# Design review: an antibody Fv against a bacterial DUF7660 domain-containing protein

Target sequence: MNDLDLYSSETSAVKSRHDFIEFLNNLLTDYQKTGKNWENQNLRDFLEALASYAADVDGYYQNLAKAGGEEIDADTASWRVFADMLRSATVYE

Starting Fv: VH: QVQLQQSGAELMKPGASVKISCKATGYFIGFGYIAWVKQRPGHGLEWIGEIDPLYGTANYNEKFKGKATFTADTSSNTAYMQLSSLTSEDSAVYYCARMRKLSKSMRYWGQGTTLTVSS VL: DIQMTQTTSSLSASLGDRVTISCRASQDIDGDLNWYQQKPDGTVKLLIYYTDYLKSGVPSRFSGSGSGTDYSLTISNLEQEDIATYFCQQAYSQPFTFGGGTKLEIK

The two are predicted to dock like this:
Amino acid sequence: MNDLDLYSSETSAVKSRHDFIEFLNNLLTDYQKTGKNWENQNLRDFLEALASYAADVDGYYQNLAKAGGEEIDADTASWRVFADMLRSATVYE
Amino acid sequence: QVQLQQSGAELMKPGASVKISCKATGYFIGFGYIAWVKQRPGHGLEWIGEIDPLYGTANYNEKFKGKATFTADTSSNTAYMQLSSLTSEDSAVYYCARMRKLSKSMRYWGQGTTLTVSS
Amino acid sequence: DIQMTQTTSSLSASLGDRVTISCRASQDIDGDLNWYQQKPDGTVKLLIYYTDYLKSGVPSRFSGSGSGTDYSLTISNLEQEDIATYFCQQAYSQPFTFGGGTKLEIK
Repeated sequence: MNDLDLYSSETSAVKSRHDFIEFLNNLLTDYQKTGKNWENQNLRDFLEALASYAADVDGYYQNLAKAGGEEIDADTASWRVFADMLRSATVYE
Repeated sequence: QVQLQQSGAELMKPGASVKISCKATGYFIGFGYIAWVKQRPGHGLEWIGEIDPLYGTANYNEKFKGKATFTADTSSNTAYMQLSSLTSEDSAVYYCARMRKLSKSMRYWGQGTTLTVSS
Repeated sequence: DIQMTQTTSSLSASLGDRVTISCRASQDIDGDLNWYQQKPDGTVKLLIYYTDYLKSGVPSRFSGSGSGTDYSLTISNLEQEDIATYFCQQAYSQPFTFGGGTKLEIK
């Protein structure tokens, strides 16, 4: 059994405000426990990464669709898209 | 942990071409630019340019246009630099580095690849 | 191209000393200045970005300062492992140019 998949930073299951709140709590716990493993550990670096990833995220969704995965429109706001941006901003440069 | 592993030292003849690889582990290579830097003995560091591995788009220092060509393969998590029409001036240590896309700091460096061009 | 000048090419100091390495840009670079350490084995690491931000994992005895055209790296309480060459680099405009380096040796 892979218990980590239910509470990992997996964002594809984030569909509601409730799911997003749970995601944020898990992200905070990840920061508190293993935040030294984040690339972007201060607010300046995190906000810069968030902006940079938001500008690029359409490319990632296009590649996902080309690989036979889920089709996601980066310009349609959703809880999943916001969660993707926040999760990737922990390590994006 | 983020690491960039470069291909080994090369001994080449003038006029040849060489391709240096830079394999990323510990992160997806599309999460940052890959920059390339030249260091000759007795000279400083020179930024050759960078590639966005996500889109395959590159920016080159004008000095190296026509000399260097960047590619990347996200499926192997590897970036490449090809140097063409080699001369003795191309003898150097070459580094790849993970470069931040907006602020351009080179935050993780490969171990370097020594290129020697001699007749 | 923006020229980056490190006027001191080599520098000797004793363990425990405070040393300061200077870097001057040929024009205002608005704080877009990074510092790198190259160890004798060729290993390169980022120390400081955007003038005075410390890269995670870098000891706090390293600090940066400056503005406009004039920048400095300070190493307090010098240790044996600080034997290296230190390079500044501007990230303000392409091509992103480096200083000539300052080689630090321990007496």

The site was largely helical and acidic. In the starting model, CDR-H3 faced target residues Glu39, Asp45, Glu48, Asp56 and Glu93. CDR-H1 lay against a more hydrophobic patch around the target's Tyr60, Val91 and Tyr92, with CDR-H2 nearby, while CDR-L2 covered its Arg44.

Binder residues are marked HC (heavy chain) or LC (light chain), and unmarked residues belong to the target. Numbering is sequential along each chain. All structures and binding outcomes were computed, and none came from measurement.

## 1. LC tyrosine 50 to threonine

LC Tyr50, in CDR-L2, rested against Arg44. Changing it to threonine was predicted to be beneficial, and the mutant became the best design so far.

The smaller side chain still touched Arg44. Elsewhere, HC Tyr55 gained a hydrogen bond to Asp58 and CDR-H1 reached Tyr7 and Asn63, while HC Arg107 lost its salt bridge to Glu39. The local contacts did not explain the gain.

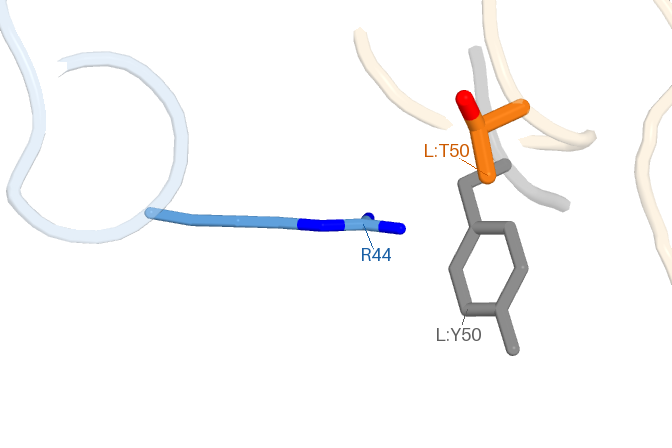
LC tyrosine 50 to threonine beside Arg44, with the old side chain in gray, the new one in orange and the target in blue. Throughout, dashed lines are the polar contacts of just the one model drawn; the text follows the consensus of the predictions, so the two can differ.

## 2. HC phenylalanine 31 to arginine

The ring of HC Phe31, in CDR-H1, sat among Tyr7, Tyr53, Tyr60, Ser88, Val91 and Tyr92. With arginine there, the mutant scored below the best design so far and was set aside.

Arginine formed a salt bridge with Asp3 and a backbone hydrogen bond with Glu93, but of the old partners it kept only Val91. HC Phe28 also left Tyr60 and Asn63. In this background, the polar contacts apparently did not repay the lost packing.

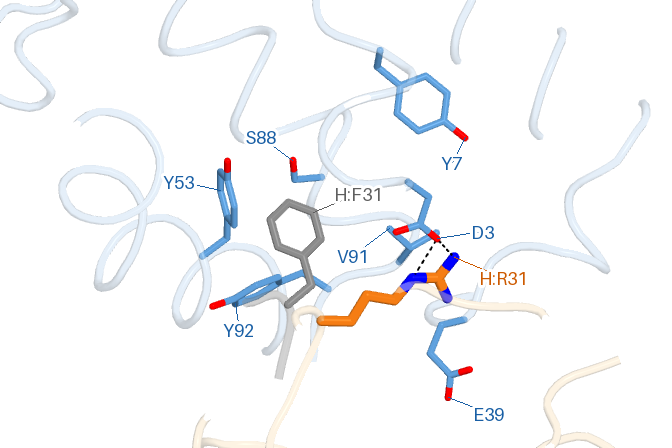
HC phenylalanine 31 to arginine, with target residues including Asp3, Tyr7, Tyr53, Val91 and Tyr92.

## 3. HC glycine 30 to threonine and HC phenylalanine 31 to arginine

In the best design so far, HC Gly30 only grazed Tyr92, and HC Phe31 occupied the tyrosine-rich patch. Changing them together to threonine and arginine improved predicted binding, and both changes were carried forward.

HC Thr30 hydrogen-bonded to Tyr60 through its backbone and side chain. HC Arg31 paired with Asp3, lay against Val91 and Tyr92, and bonded to the Glu93 backbone. Since arginine alone had been unfavorable, threonine made the difference in its presence, perhaps by securing the loop to Tyr60. Threonine was not tried alone.

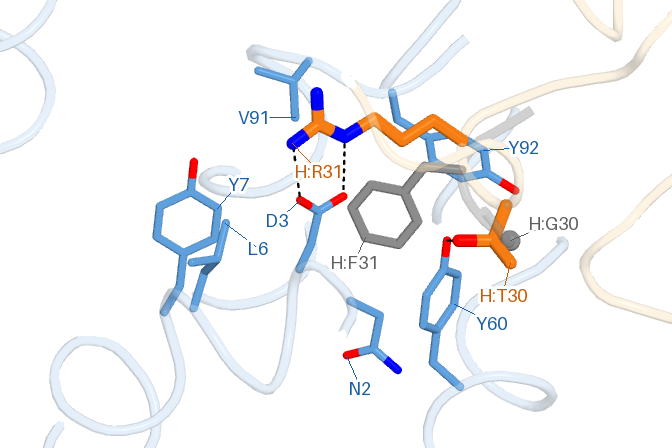
HC glycine 30 to threonine and HC phenylalanine 31 to arginine, near Asp3, Tyr60, Val91 and Tyr92.

## 4. HC threonine 30 to glutamine

HC Thr30, with its hydrogen bonds to Tyr60, was next changed to glutamine. This mutant was predicted to bind more tightly and became the best design so far.

Glutamine lay against Tyr60, and its backbone hydrogen-bonded to both Tyr60 and Tyr92. The threonine hydroxyl was evidently dispensable, as was a bond from HC Tyr55 to the Asp56 backbone, which disappeared. A longer side chain and a better seated backbone may account for the gain.

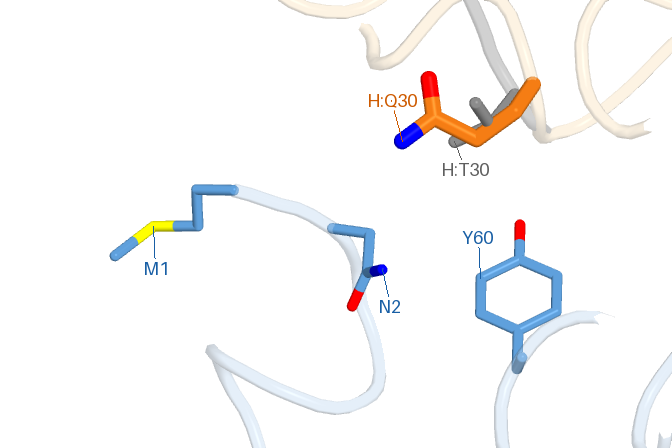
HC threonine 30 to glutamine, shown with Met1, Asn2 and Tyr60.

## 5. HC lysine 101 to histidine and HC arginine 107 to aspartate

Both changes fell in CDR-H3. HC Lys101 formed a salt bridge with Asp56 and hydrogen bonds with Tyr92 and the Glu93 backbone, while HC Arg107 paired with Glu39 and Asp45. The mutant scored far below the best design so far and was dropped.

No reliable bound arrangement emerged. Histidine is shorter than lysine and mostly neutral, and aspartate would face other acids, so a poorer charge match was a likely cause. The effects of the two changes could not be separated.

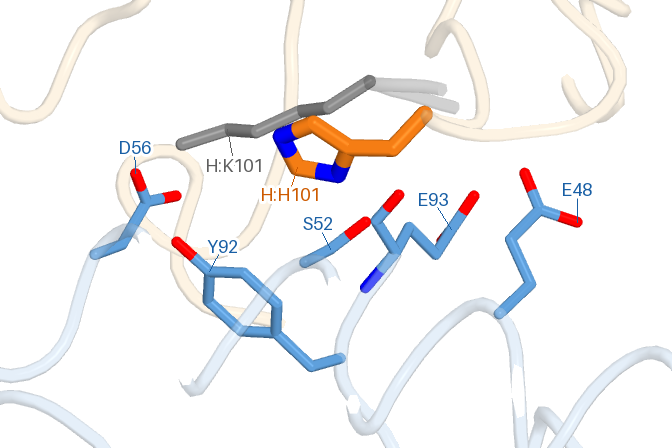
HC lysine 101 to histidine, laid onto the earlier design's pose near Asp56, Tyr92 and Glu93.

## 6. HC arginine 100 to leucine

HC Arg100, in CDR-H3, formed a salt bridge with Glu48, touched Glu93, and hydrogen-bonded to Asn40 and the Asp45 backbone. Predicted affinity was far lower with leucine, so arginine stayed.

The mutant could not be placed on the target with confidence. Leucine has neither a charge nor side-chain hydrogen-bond donors, and it probably left this cluster of polar groups unsatisfied.

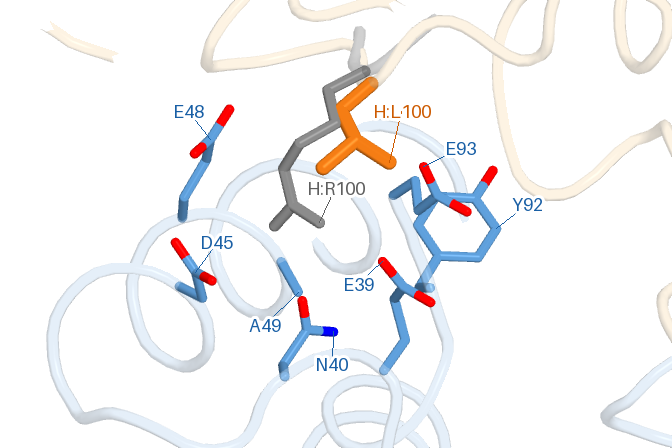
HC arginine 100 to leucine, overlaid on the earlier design's pose among Asn40, Asp45, Glu48 and Glu93.

## 7. HC lysine 101 to phenylalanine

This time HC Lys101, which linked Asp56 with Tyr92 and Glu93, was changed alone. Phenylalanine was predicted to be strongly deleterious and was not kept.

The modelled complex was too uncertain to read contacts from. A ring might in principle lie against Tyr92, but it cannot pair with Asp56. The position seemed to need a slender, flexible side chain with a positive tip.

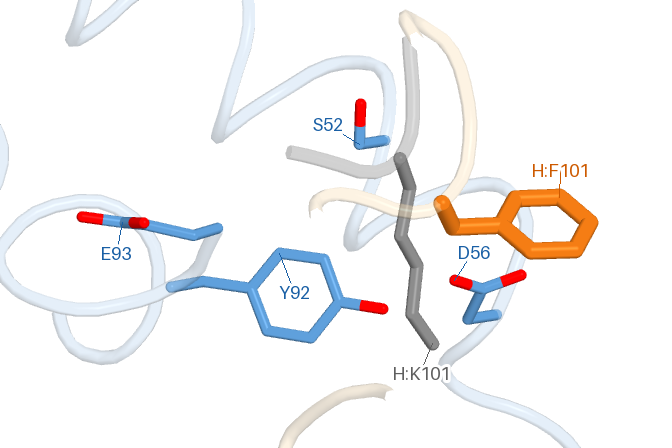
HC lysine 101 to phenylalanine, with Ser52, Asp56, Tyr92 and Glu93.

## 8. HC serine 103 to arginine

HC Ser103, in CDR-H3, held Glu48 through backbone and side-chain hydrogen bonds. Arginine greatly reduced predicted binding, and serine was retained.

The new side chain made a salt bridge with Glu48, but the serine's hydrogen bonds were gone and a positive charge now sat close to Arg44. Repulsion and the loss of a compact fit probably outweighed the new pairing. Even an acidic site can have spots that are ill suited to added positive charge.

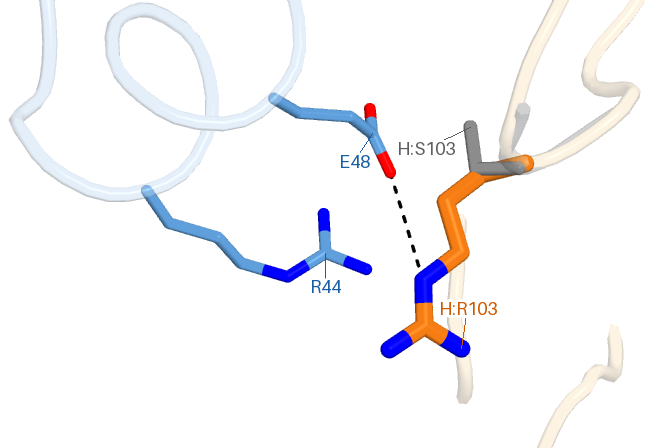
HC serine 103 to arginine, beside Arg44 and Glu48.

## 9. HC arginine 31 to leucine

HC Arg31 paired with Asp3, leaned on Val91 and Tyr92, and bonded to the Glu93 backbone. The leucine mutant was predicted to bind much more weakly and was discarded.

Leucine preserved the Tyr92 contact and the backbone bond but lost Asp3 and Val91. It appeared to offer neither the charge and reach of arginine nor the broad packing of the original phenylalanine.

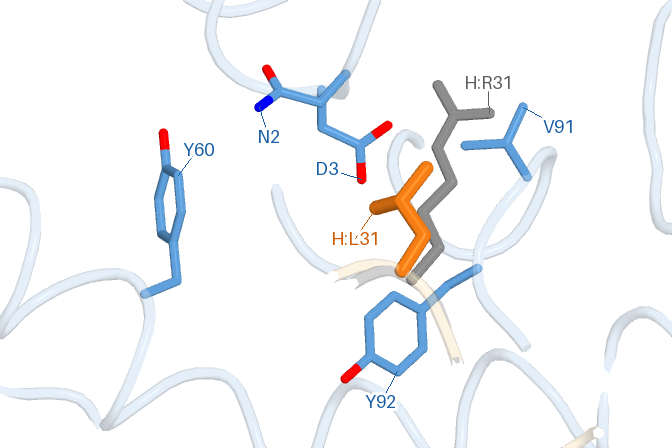
HC arginine 31 to leucine, with Asn2, Asp3, Tyr60, Val91 and Tyr92.

## 10. HC arginine 98 to tyrosine

At the base of CDR-H3, HC Arg98 formed salt bridges with Glu39 and Glu93. Tyrosine in its place scored far below the best design so far and was not adopted.

The prediction gave no dependable binding geometry. Removing the charge probably contributed, and a bulky, rigid ring may also have been hard to accommodate between these glutamates.

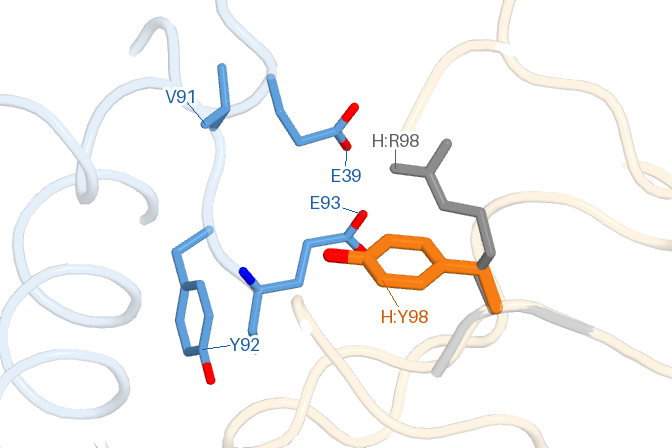
HC arginine 98 to tyrosine, superimposed on the earlier design's pose with Glu39, Val91, Tyr92 and Glu93.

## 11. HC arginine 98 to proline

The same HC Arg98, bridging Glu39 and Glu93, was then changed to proline. Predicted affinity was lower, and arginine again stayed.

Proline made only glancing contact with Glu93, and HC Arg100 and HC Lys101 lost some packing against Glu48 and Glu93, respectively. The penalty was smaller than with tyrosine although both removed the charge, which suggested that the ring had carried a steric cost of its own.

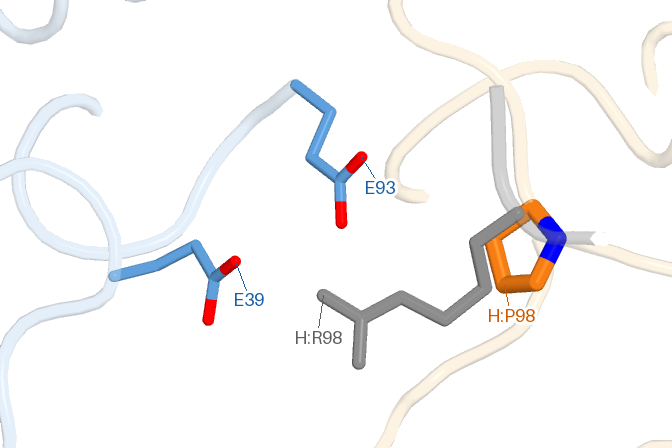
HC arginine 98 to proline, shown with Glu39 and Glu93.

## 12. HC glycine 32 to glutamine and HC leucine 102 to valine

HC Gly32, in CDR-H1, just brushed Glu93, and HC Leu102, in CDR-H3, rested on Glu48. Together the changes were predicted to be strongly deleterious, and neither was kept.

Glutamine pressed against Glu93, and valine touched Glu48 and Ser52. HC Arg100 gained a salt bridge to Glu93, but HC Gln30 lost its packing with Tyr60 and HC Arg107 its pairing with Glu39. The loops may have shifted unfavorably, though neither change could be blamed individually.

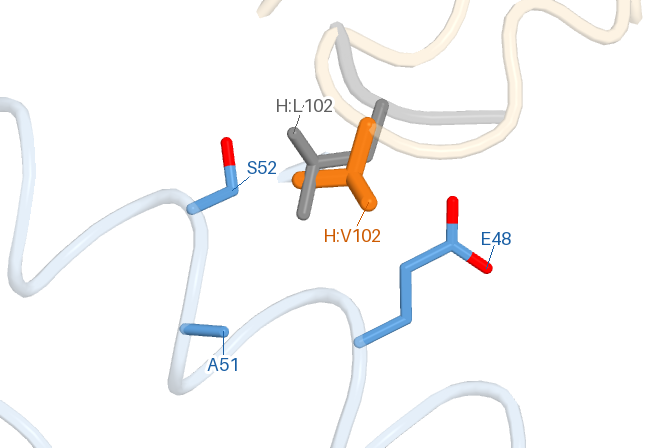
HC leucine 102 to valine, near Glu48, Ala51 and Ser52.

## 13. HC arginine 31 to glutamine and HC tyrosine 55 to phenylalanine

HC Arg31 engaged Asp3 and the stretch from Val91 to Glu93. HC Tyr55, in CDR-H2, hydrogen-bonded to Asp58 and covered Gly59. Predicted binding was sharply reduced in the double mutant, which was set aside.

Glutamine kept Tyr92 and the Glu93 backbone bond but gave up Asp3 and Val91. Phenylalanine lay against Asp56 and Gly59, with no hydroxyl for Asp58. Each change thus removed a polar link to an aspartate, and both losses may have mattered.

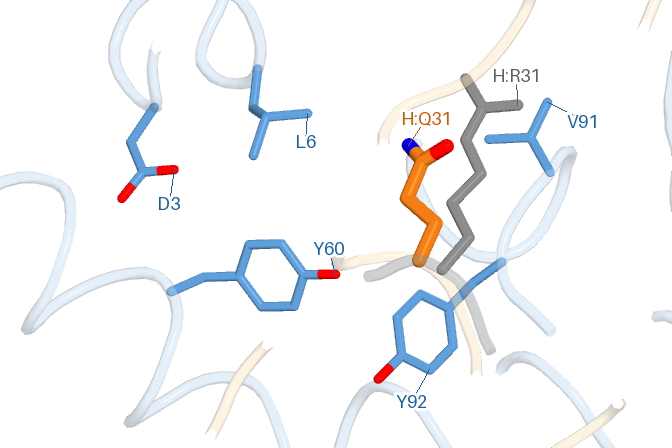
HC arginine 31 to glutamine in the double mutant, with Asp3, Leu6, Tyr60, Val91 and Tyr92.

## 14. LC threonine 50 to tyrosine

By this stage LC Thr50 both touched and hydrogen-bonded to Arg44. Restoring the original tyrosine left predicted binding essentially unchanged, and threonine remained.

Tyrosine rested against Arg44 without the hydrogen bond, so that bond seemed to add little. The earlier advantage of threonine may have depended on the surrounding design, whose CDR-H1 had since changed.

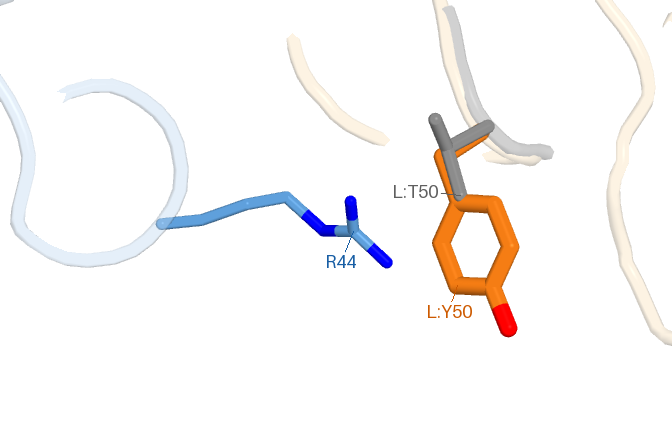
LC threonine 50 to tyrosine, next to Arg44.

## 15. HC lysine 101 to isoleucine and HC arginine 107 to glutamine

HC Lys101 contacted Asp56, Tyr92 and Glu93, and HC Arg107 bridged Glu39 and Asp45. With isoleucine and glutamine, the Fv was predicted to bind far more weakly, and the changes were dropped.

Its position on the target was uncertain. Unlike mutant 5, this one introduced no negative charge, so losing the basic side chains appeared to be enough. Because replacing HC Lys101 alone had also been very costly, the share due to HC Arg107 remained unknown.

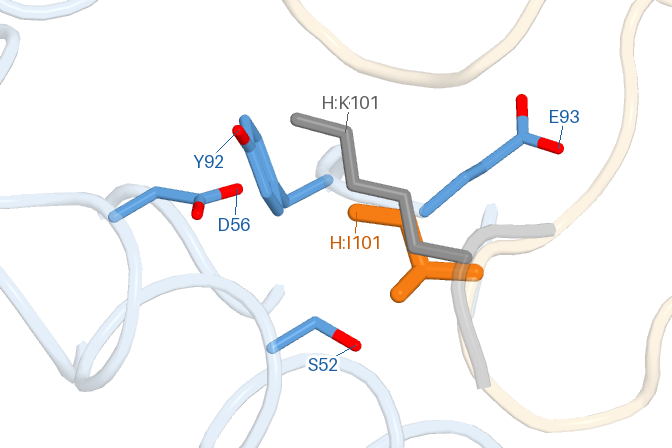
HC lysine 101 to isoleucine, laid onto the earlier design's pose with Ser52, Asp56, Tyr92 and Glu93.

## 16. HC arginine 31 to glutamine

HC Arg31, the partner of Asp3, Val91, Tyr92 and Glu93, was changed to glutamine with HC Tyr55 intact. The mutant scored below the best design so far and was not retained.

Again Tyr92 and the Glu93 backbone bond survived, while the loss of Asp3 and Val91 probably explained the decline. The larger drop in mutant 13 implied that the HC Tyr55 hydroxyl also helped, at least alongside this glutamine.

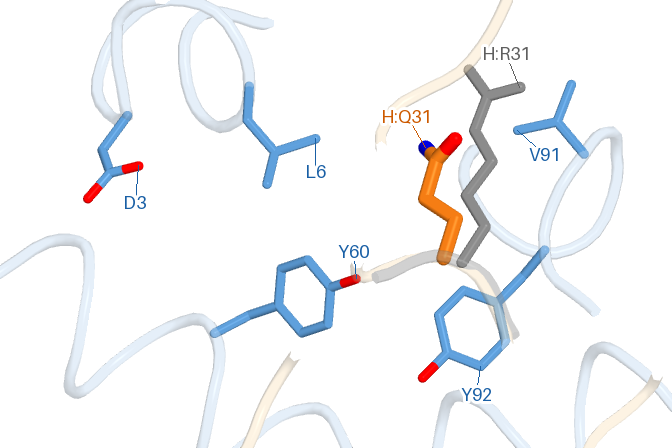
HC arginine 31 to glutamine, with Asp3, Leu6, Tyr60, Val91 and Tyr92.

## 17. HC tyrosine 27 to phenylalanine

HC Tyr27, in CDR-H1, had only marginal contact with Glu93. Removing its hydroxyl lowered predicted affinity, so tyrosine was kept.

Phenylalanine had no consistent contact with the target. Elsewhere, LC Tyr49 lost a hydrogen bond to Asn42 and HC Arg100 gained a salt bridge to Glu93. These mixed shifts offered no clear explanation.

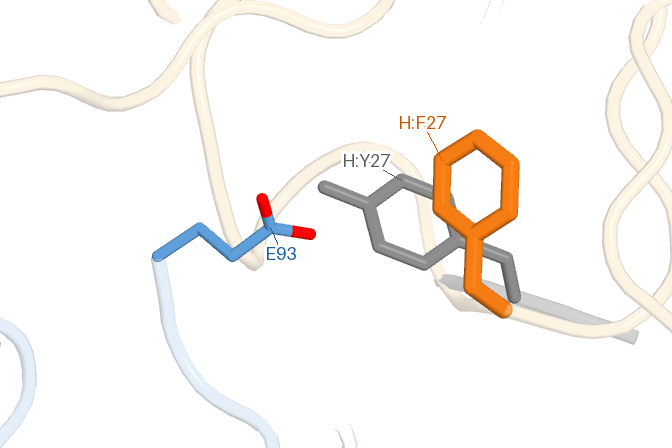
HC tyrosine 27 to phenylalanine, shown with Glu93.

## 18. HC phenylalanine 28 to methionine

HC Phe28, in CDR-H1, lay across Met1, Asn2 and Asp3. Methionine was predicted to be deleterious and was not adopted.

It still reached Met1 and Asn2 but no longer Asp3. A broad, rigid ring probably covered this end of the target better than a flexible chain did.

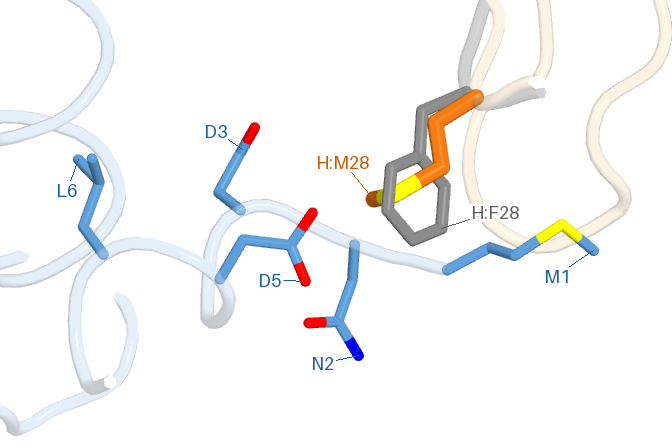
HC phenylalanine 28 to methionine, with Met1, Asn2, Asp3, Asp5 and Leu6.

## The best design and what the predictions favored

Mutant 4 was the best overall and scored far above the starting Fv. Its net changes were HC glycine 30 to glutamine, HC phenylalanine 31 to arginine and LC tyrosine 50 to threonine.

Final Fv: VH: QVQLQQSGAELMKPGASVKISCKATGYFIQRGYIAWVKQRPGHGLEWIGEIDPLYGTANYNEKFKGKATFTADTSSNTAYMQLSSLTSEDSAVYYCARMRKLSKSMRYWGQGTTLTVSS VL: DIQMTQTTSSLSASLGDRVTISCRASQDIDGDLNWYQQKPDGTVKLLIYTTDYLKSGVPSRFSGSGSGTDYSLTISNLEQEDIATYFCQQAYSQPFTFGGGTKLEIK

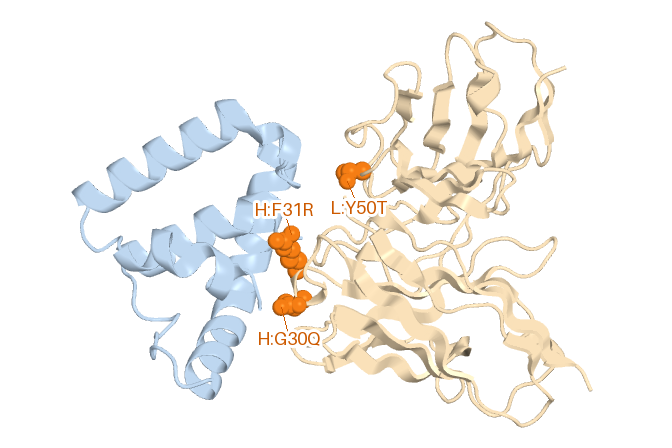
The whole final complex, with the target in pale blue, the binder in pale orange and the side chains that differ from the start as orange spheres.

Above all, the predictions favored long, basic CDR-H3 side chains matched to particular acids: HC Arg98 to Glu39 and Glu93, HC Arg100 to Glu48, and HC Lys101 to Asp56. HC Arg107 fitted this pattern at Glu39 and Asp45, though it was never changed alone.

In CDR-H1, they favored tyrosine at HC 27, an aromatic ring at HC 28 and glutamine at HC 30 against Tyr60. Arginine at HC 31 reached Asp3, but was favored only once HC Gly30 had been replaced. HC Tyr55 appeared to benefit from its hydroxyl at Asp58, whereas LC 50 accepted threonine or tyrosine in the final background.

The predictions argued against trading these basic residues for neutral or hydrophobic ones, and against combining glutamine at HC 32 with valine at HC 102. They also disfavored arginine at HC 103, close to Arg44, where a small serine hydrogen-bonded to Glu48 was the better fit.